# Fitting a minibinder to UreF

The site on the urease accessory protein UreF posed a problem of mixed chemistry. Charged side chains, aromatic rings and small loop residues lay close together, so a binder had to balance charge, burial and shape on the same surface. The starting design was a helical minibinder of 85 residues. All structures and outcomes here were computed from a structural model, and although plausible, none was checked by experiment.

Target sequence: MTADLLLMQVTDSTFPIGAYAHSFGLETYVTCGVVADESSAERYVRRQLAGPLTYTELLGMRLAFERAGNSDVPGVLGLEATIAAHRVPCELREASQRLAARFCRMVPELLGESAAKRFARYADAGGVHAVNVAYGVFAQVAGIPLEDLLRRYLYTQVSAMVTTCVKAVPLSQTAGQRILRQSYESQQDAVARALAASEGDLCRSFPGFDIRSIEHETLYTRLYMS

Starting binder sequence: GPTLEDELFDLISLVAQNIKMAIALKDEEIKKDLQKISKVKSNKKKVKLLKEVIEKFAKKHPEDKEAIEYLRKLYKVFKEKHPDV

Co-folded model of the target and the binder:
Amino acid sequence: MTADLLLMQVTDSTFPIGAYAHSFGLETYVTCGVVADESSAERYVRRQLAGPLTYTELLGMRLAFERAGNSDVPGVLGLEATIAAHRVPCELREASQRLAARFCRMVPELLGESAAKRFARYADAGGVHAVNVAYGVFAQVAGIPLEDLLRRYLYTQVSAMVTTCVKAVPLSQTAGQRILRQSYESQQDAVARALAASEGDLCRSFPGFDIRSIEHETLYTRLYMS
Amino acid sequence: GPTLEDELFDLISLVAQNIKMAIALKDEEIKKDLQKISKVKSNKKKVKLLKEVIEKFAKKHPEDKEAIEYLRKLYKVFKEKHPDV
Repeated sequence: MTADLLLMQVTDSTFPIGAYAHSFGLETYVTCGVVADESSAERYVRRQLAGPLTYTELLGMRLAFERAGNSDVPGVLGLEATIAAHRVPCELREASQRLAARFCRMVPELLGESAAKRFARYADAGGVHAVNVAYGVFAQVAGIPLEDLLRRYLYTQVSAMVTTCVKAVPLSQTAGQRILRQSYESQQDAVARALAASEGDLCRSFPGFDIRSIEHETLYTRLYMS
Repeated sequence: GPTLEDELFDLISLVAQNIKMAIALKDEEIKKDLQKISKVKSNKKKVKLLKEVIEKFAKKHPEDKEAIEYLRKLYKVFKEKHPDV
């Protein structure tokens, strides 16, 4: 009961940590014509659900939740290092890190003393955090069920992507609602895949070809050359 | 798994994002070339135009060596999987 409301609160569009980072990548896709109409916006949402939303966002969140449950803070920080090495482009990585910092400052205010202390072991450890990992740790210490977390977080991400498409393409409000409604089955599939995935699937960008080694190489270059 | 059209959409998306990241100044010619790809219906022609965009980017922005290498590797991996397009 309380866990449901807490989950709704921290995933609500008005939760004061800022907008999630996908808008930076999406505006590029609109500008370059990759996303240009309702059909291509629907395809963009579906492709994000098939790859990055499943294997970086949800799988990273699941692994963070599980490792937090084992009191494995070094393992949680290791996830963040892996995700940072694979999160492309750097604007998305930096946006995730800023959201994580705001999230980590805010959510102890929503926790009881014991849970807040457990969350602080993670939040105060290491350098920079990733927002999906922070949500995973938070949900574990708050007693939010993992599957509820994944479903609600994912819905919020897709809804934000649709809102950006409505503004940026532009699309009608009705077209946006069609895309969101059409995504439900893909969202359910993404949650199921993230729950079934192995740790070796982490940061798989797109299921059609595996470019993780290429992305890791490029991330190093972008950190030192951009 | 994903269709050829889905994988090509993914490739074009990655190319577009990485070209924007690498460009310090907006390049309207490259942007228009990317927009043109979305209007073409033939997958084979899309792949040809995408290769041309990557190589035009390499010629116009040779200082972005690592971005050029990344984009060429993306294309190579896709072509190895789909040699007929």

The binder's first helix ran past the target's R43, R46 and R47 and its aromatic Y29 and F206. The second helix met the target's T31 to G33, and the fourth lay against the stretch from G208 to T221. Each variant was made from the baseline, meaning the best design up to that point, and compared with it.

## Variant 1: K31R

K31R, in the binder's second helix, was predicted to be neutral. Lysine had packed against the target's T31, and arginine did the same. Both side chains are long and positively charged, and the guanidinium group found no new partner, which probably explains the similar result. The starting design remained the baseline.

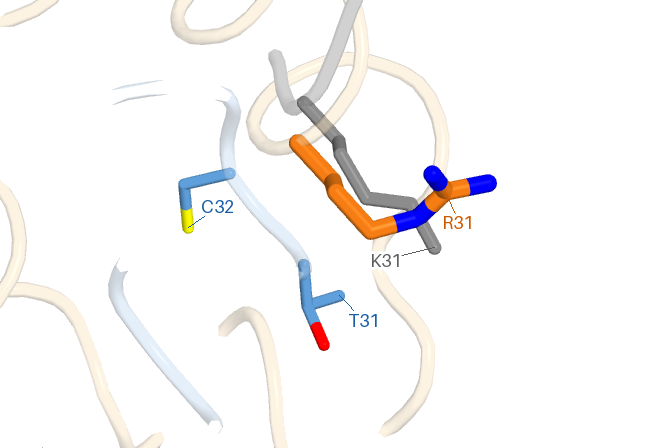
The binder's K31R edit beside target T31 and C32, with the old side chain in gray, the new one in orange and target residues in blue. Only one of the repeated predictions is pictured each time, with dashes for its possible hydrogen bonds; the text goes by what most predictions agree on, which may be fewer bonds.

## Variant 2: M21K

The first-helix edit M21K was expected to give a stronger binder. Methionine had rested against the target's P89 and R222, whereas lysine made no lasting contact with the target. Elsewhere, the binder's I23 gained packing on target C32, and its K20 lost a hydrogen bond to target T28.

These contacts did not clearly explain the gain. Lysine is comfortable in water and may have let the helix settle differently. M21K entered the baseline.

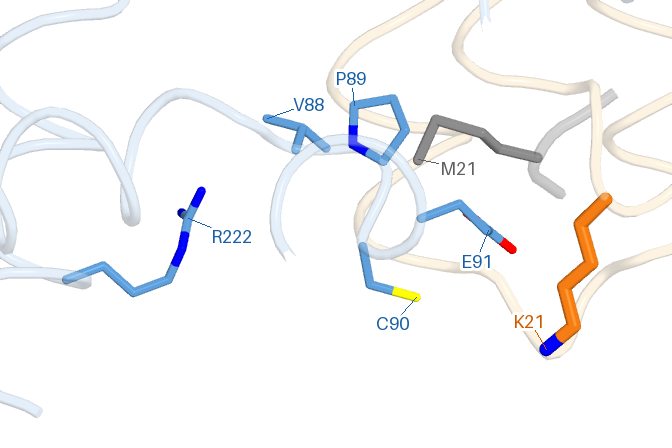
Binder edit M21K with target V88, P89, C90, E91 and R222.

## Variant 3: D10Y/L34W

Together, D10Y and L34W were predicted to be very harmful. In the baseline, the first helix's D10 formed a salt bridge with target R47 and packed against R47 and F206, while the second helix's L34 lay on target C32.

The variant could not be placed reliably on the target, so the new side chains had no trustworthy contacts. Lost charge pairing and added bulk were both possible causes. Neither edit was kept.

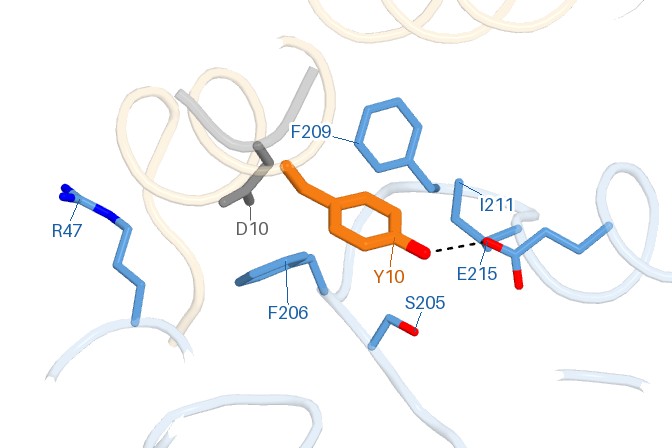
The binder's D10Y edit, shown with target R47, S205, F206, F209, I211 and E215.

## Variant 4: E7F/F9W

E7F/F9W, both in the first helix, was predicted to weaken binding sharply. At binder position 7, glutamate had touched target G208, and phenylalanine reached F209 as well. Tryptophan at position 9 met the same target residues as the original phenylalanine: V34, R43, Y44 and R47. The binder's K81 lost its hydrogen bond to the backbone of target G208.

So little changed that the contacts hardly accounted for the drop. The larger indole may have fitted poorly, or removing an acid near a basic patch may have been costly. Both edits were dropped.

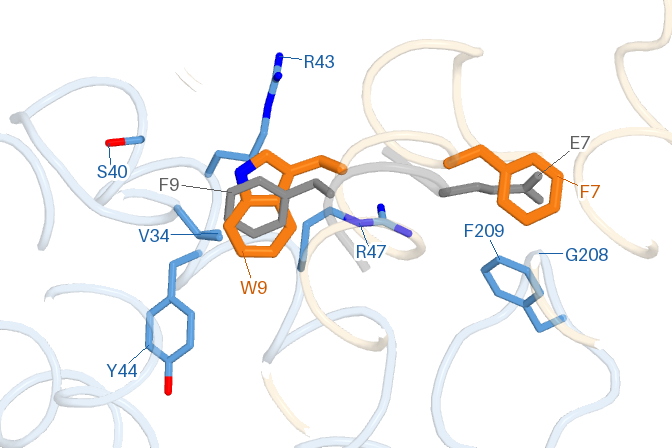
Binder edits F9W and E7F among target V34, S40, R43, Y44, R47, G208 and F209.

## Variant 5: S13G/E52K

The pair S13G/E52K was expected to help. Serine 13, in the binder's first helix, had packed against target Y29, and glycine only grazed Y29 and V34. Position 52, in the third helix, had no persistent target contact as either glutamate or lysine.

Glycine usually destabilizes a helix, but having no side chain can let it approach another surface closely. That may have happened here, although an indirect effect of the charge reversal could not be excluded. Both edits were carried forward.

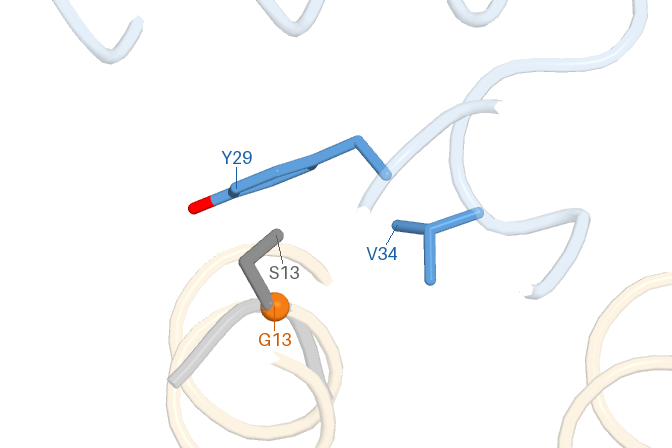
S13G on the binder, next to target Y29 and V34.

## Variant 6: F9Q/Q17Y

A much weaker binder was expected from F9Q/Q17Y, another first-helix pair. Glutamine at position 9 retained contact with target V34 and R43 and hydrogen-bonded to the backbone of S40, but it gave up the phenylalanine's packing on Y44 and R47. At position 17, tyrosine exchanged the glutamine's contact with target Y29 for G25, T28, P89 and L92.

A new hydrogen bond may have been poor compensation for an aromatic ring, though the tyrosine could also have contributed to the loss. The baseline was unchanged.

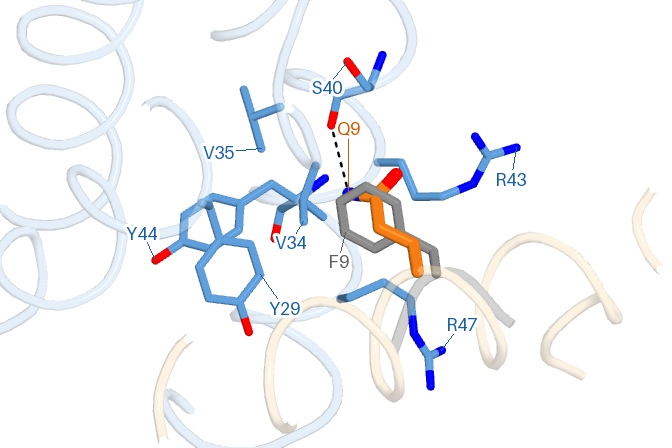
Binder edit F9Q with target Y29, V34, V35, S40, R43, Y44 and R47.

## Variant 7: E7N/D10L

E7N/D10L was predicted to be deleterious. Asparagine at binder position 7 touched target F209 but no longer G208. Leucine at position 10 stayed against target F206 and lost both the packing and the salt bridge with R47. The binder's D6 also lost its salt bridges to target R43 and R46.

Removing two acids from the first helix probably loosened its hold on the arginines, despite some new contacts elsewhere. The pair was discarded.

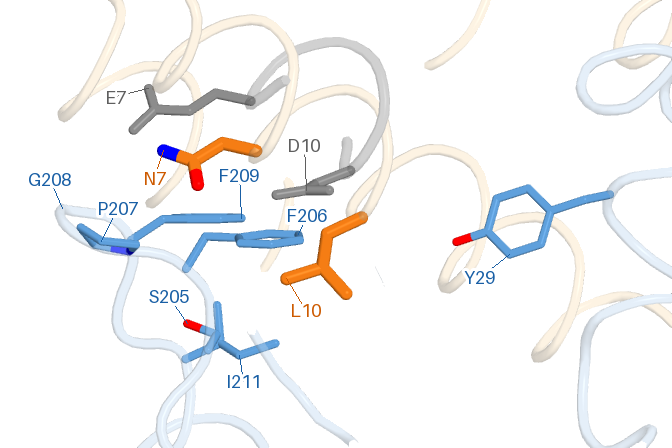
The binder's D10L and E7N edits near target Y29, S205 to F209, and I211.

## Variant 8: S38L

In the second helix, S38L was predicted to be harmless, with no clear gain. Serine had hydrogen-bonded to the backbone of target G33 and V34, and leucine packed against those residues instead. The binder's Q35 lost its contacts with target T31 and C32, while its Q17 gained a hydrogen bond to the backbone of target F24.

The gains and losses seemed to cancel, suggesting that this loop could accept either a polar or a nonpolar neighbor. Serine stayed in the baseline.

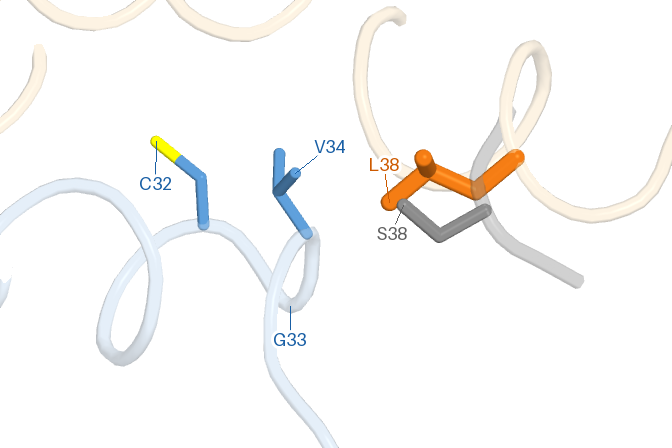
S38L on the binder beside target C32, G33 and V34.

## Variant 9: D10L

On its own, D10L was expected to hurt badly. The aspartate's salt bridge to target R47 and its packing on R47 and F206 gave way to a complex too uncertain to interpret.

This variant isolated position 10. Leucine is branched like aspartate but uncharged, so the missing carboxylate was the likeliest cause. Why the loss had been milder alongside E7N was unclear. D10 was retained.

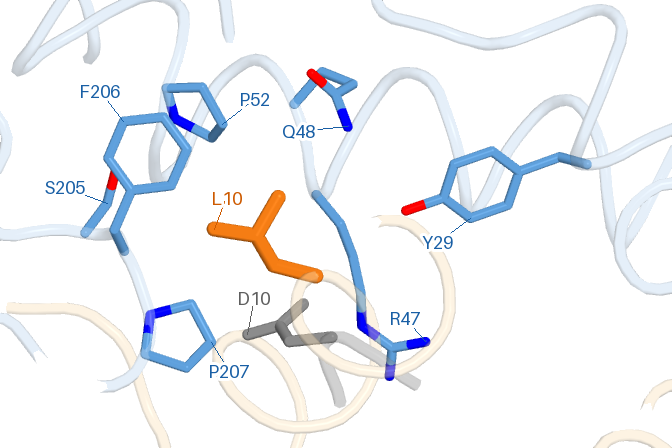
Binder edit D10L with target Y29, R47, Q48, P52, S205, F206 and P207.

## Variant 10: G13Y/K31N

G13Y combined with K31N was predicted to be strongly deleterious. Where the binder's glycine had only brushed target Y29 and V34, tyrosine packed against Y29 and F206. Asparagine at position 31 lost the lysine's contact with target T31.

The added packing brought no net benefit, perhaps because a large ring held the first helix away from the surface. The share due to K31N was unknown, and neither edit went forward.

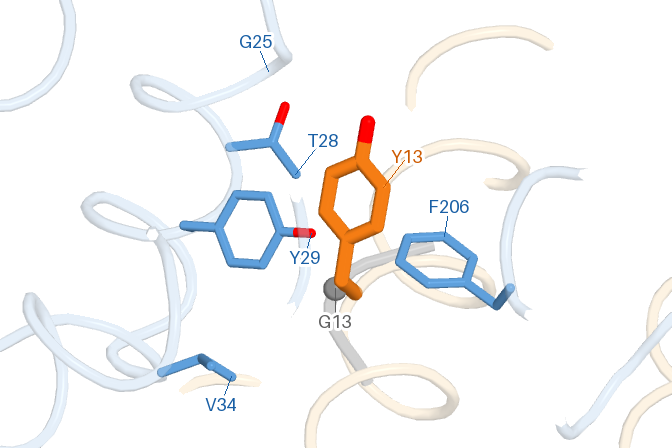
The binder's G13Y edit amid target G25, T28, Y29, V34 and F206.

## Variant 11: L11F/Q17L

The first-helix edits L11F and Q17L were predicted to strengthen binding. Leucine 11 had scarcely reached target F209, and phenylalanine packed against it. Glutamine 17 had touched target Y29, and leucine extended that contact to G25 and T28. The binder's S38 lost its hydrogen bond to the backbone of target G33.

Both edits plausibly improved nonpolar burial, one by bringing aromatic rings together and the other by replacing an amide with a hydrocarbon. Neither was tried alone, so the credit belonged to the pair, which joined the baseline.

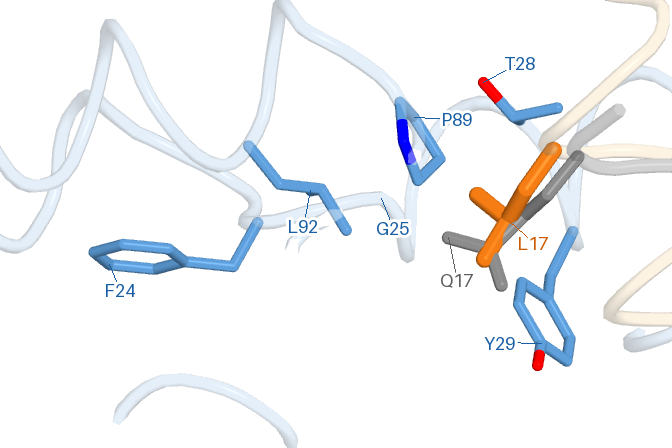
Q17L on the binder with target F24, G25, T28, Y29, P89 and L92.

## Variant 12: D6I

D6I, near the start of the first helix, was expected to make a far weaker binder. Aspartate had formed salt bridges with target R43, R46 and R47, whereas isoleucine kept only the packing on R47. The binder's F9 also lost contact with target Y29, and its I12 with target V34.

A hydrocarbon cannot offset the charge of clustered arginines, and losing that attraction may have shifted the neighboring turns of helix. The edit was rejected.

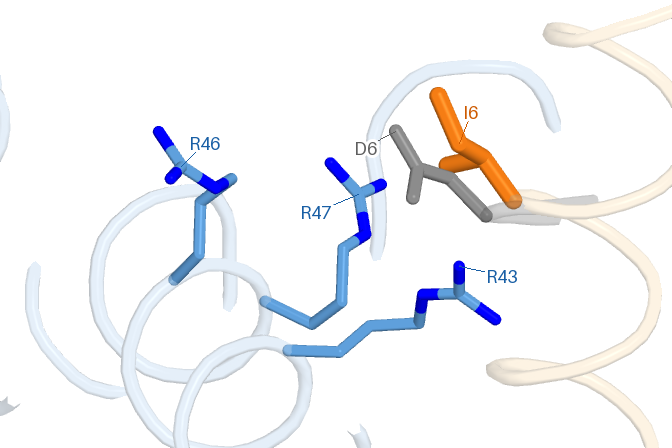
Binder edit D6I facing target R43, R46 and R47.

## Variant 13: D10Y/F11L

D10Y/F11L was predicted to be highly harmful. Tyrosine at binder position 10 packed against target P52 and F206 but lost the aspartate's salt bridge to R47. Leucine at position 11 still touched target F209, as phenylalanine had. Once again, the binder's D6 lost its salt bridges to target R43 and R46.

The result fitted a need for negative charge at position 10, although the reversal at position 11 may have added to the cost. The baseline stood.

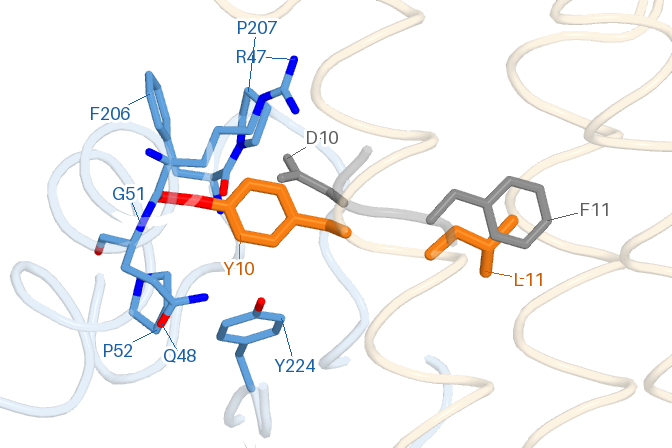
The binder's D10Y and F11L edits with target R47, Q48, G51, P52, F206, P207 and Y224.

## Variant 14: D10L/K20R

Binding was predicted to weaken greatly with D10L/K20R. Leucine 10 kept the contact with target F206 and lost R47, and the binder's D6 again parted from target R43 and R46. Farther along the first helix, lysine 20 had lain only loosely near target T28 and E91, and arginine formed a salt bridge with E91.

That new ion pair apparently could not make up for the disruption at the arginine cluster. Both edits were left out.

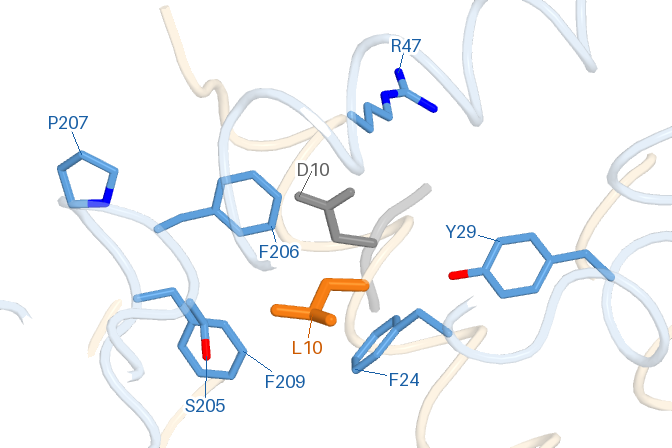
D10L on the binder, shown with target F24, Y29, R47, S205, F206, P207 and F209.

## Variant 15: D6Q

The single edit D6Q was expected to hurt. Glutamine kept the packing on target R47 but none of the aspartate's salt bridges to R43, R46 and R47. The binder's F9 also lost contact with target Y29.

The predicted penalty was smaller than for isoleucine, perhaps because an amide is better suited to charged surroundings. Polarity alone still seemed unable to replace the negative charge, and D6 stayed.

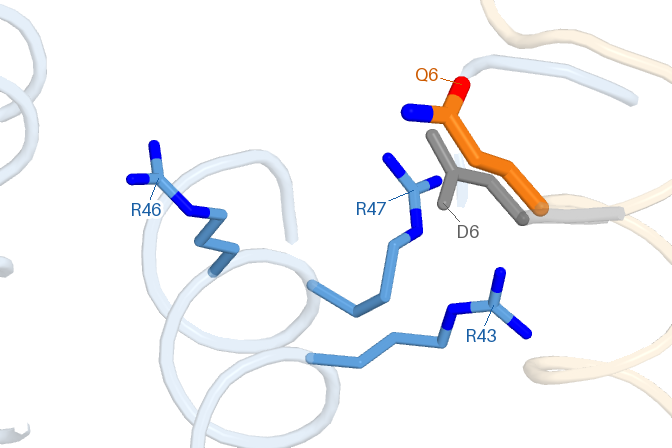
Binder edit D6Q beside target R43, R46 and R47.

## Variant 16: G13D

G13D was predicted to be severely deleterious. In place of the glycine's light touch on target Y29 and V34, aspartate packed against Y29 and hydrogen-bonded to Y29 and Q48. Meanwhile, the binder's F9 lost its packing on target Y29, and its D10 lost packing on target R47.

The new hydrogen bonds may not have repaid the cost of burying a charge and displacing neighboring contacts. Together with the serine and tyrosine results, this suggested that position 13 had little room. Glycine was kept.

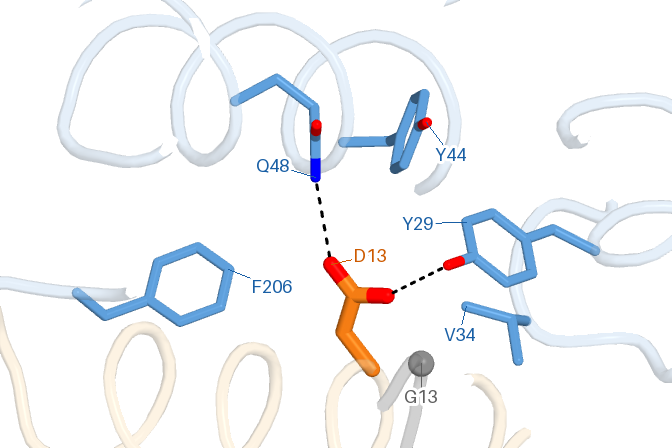
The binder's G13D edit among target Y29, V34, Y44, Q48 and F206.

## Variant 17: K20D

K20D was predicted to be beneficial. Lysine had made only marginal contact with target T28 and E91, while aspartate packed against T28 and hydrogen-bonded to it. The binder's L25 gained packing on target C32, although its E7 and K81 lost contacts with target G208, and its V77 with target I214.

A short side chain able to accept a hydrogen bond may have suited the threonine better than a long, flexible one. K20D became part of the baseline.

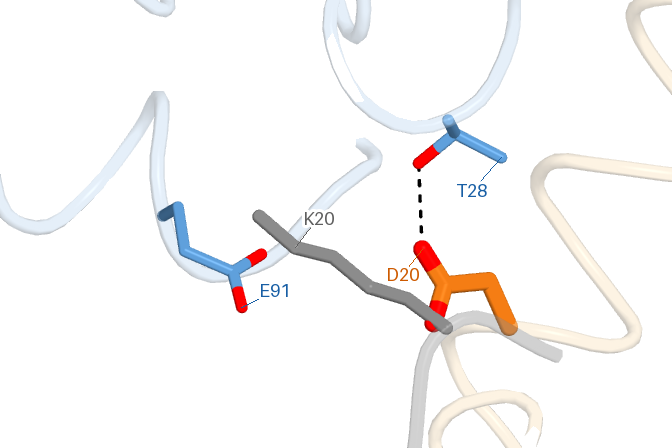
K20D on the binder with target T28 and E91.

## The resulting design

Variant 17 was the best design overall, carrying L11F, S13G, Q17L, K20D, M21K and E52K. It was expected to be a much stronger binder than the starting design, and its interface was modelled with confidence.

Final binder sequence: GPTLEDELFDFIGLVALNIDKAIALKDEEIKKDLQKISKVKSNKKKVKLLKKVIEKFAKKHPEDKEAIEYLRKLYKVFKEKHPDV

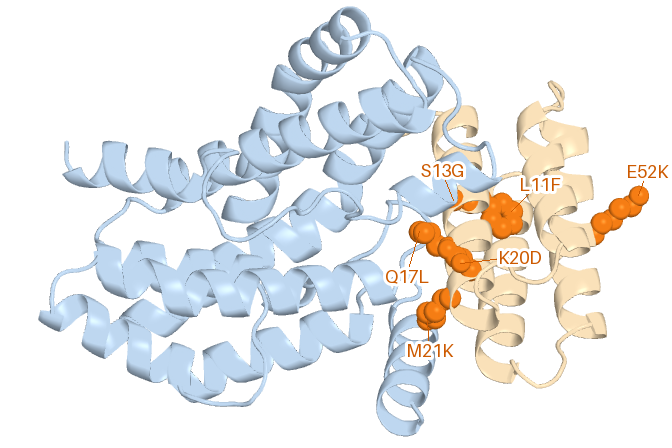
The whole final complex, with the target in pale blue, the binder in pale orange and side chains that differ from the start as orange spheres.

## What the predictions favored at this site

Above all, the predictions favored aspartates at binder positions 6 and 10, facing the target's R43, R46 and R47. Every variant that replaced either was predicted to weaken binding, even when it gained packing or a salt bridge elsewhere.

Around those charges, the models favored well-fitted nonpolar side chains on the first helix: phenylalanine at 9 against target Y29, V34 and Y44, and the pairing of phenylalanine at 11 on target F209 with leucine at 17 on target G25, T28 and Y29. They also preferred glycine at 13, aspartate at 20 for a hydrogen bond to target T28, and lysine over methionine at 21.

The binder's L34 and Q35 met target C32, and its Y70, L74 and F78 covered the patch formed by target F209, I211 and I214, though none was tested individually. Binder positions 31 and 38 tolerated arginine and leucine, respectively.

The predictions argued against neutralizing the acids at 6 and 10 or putting bulk or charge at 13. Less firmly, since those edits came in pairs, they also argued against replacing the phenylalanine at 9.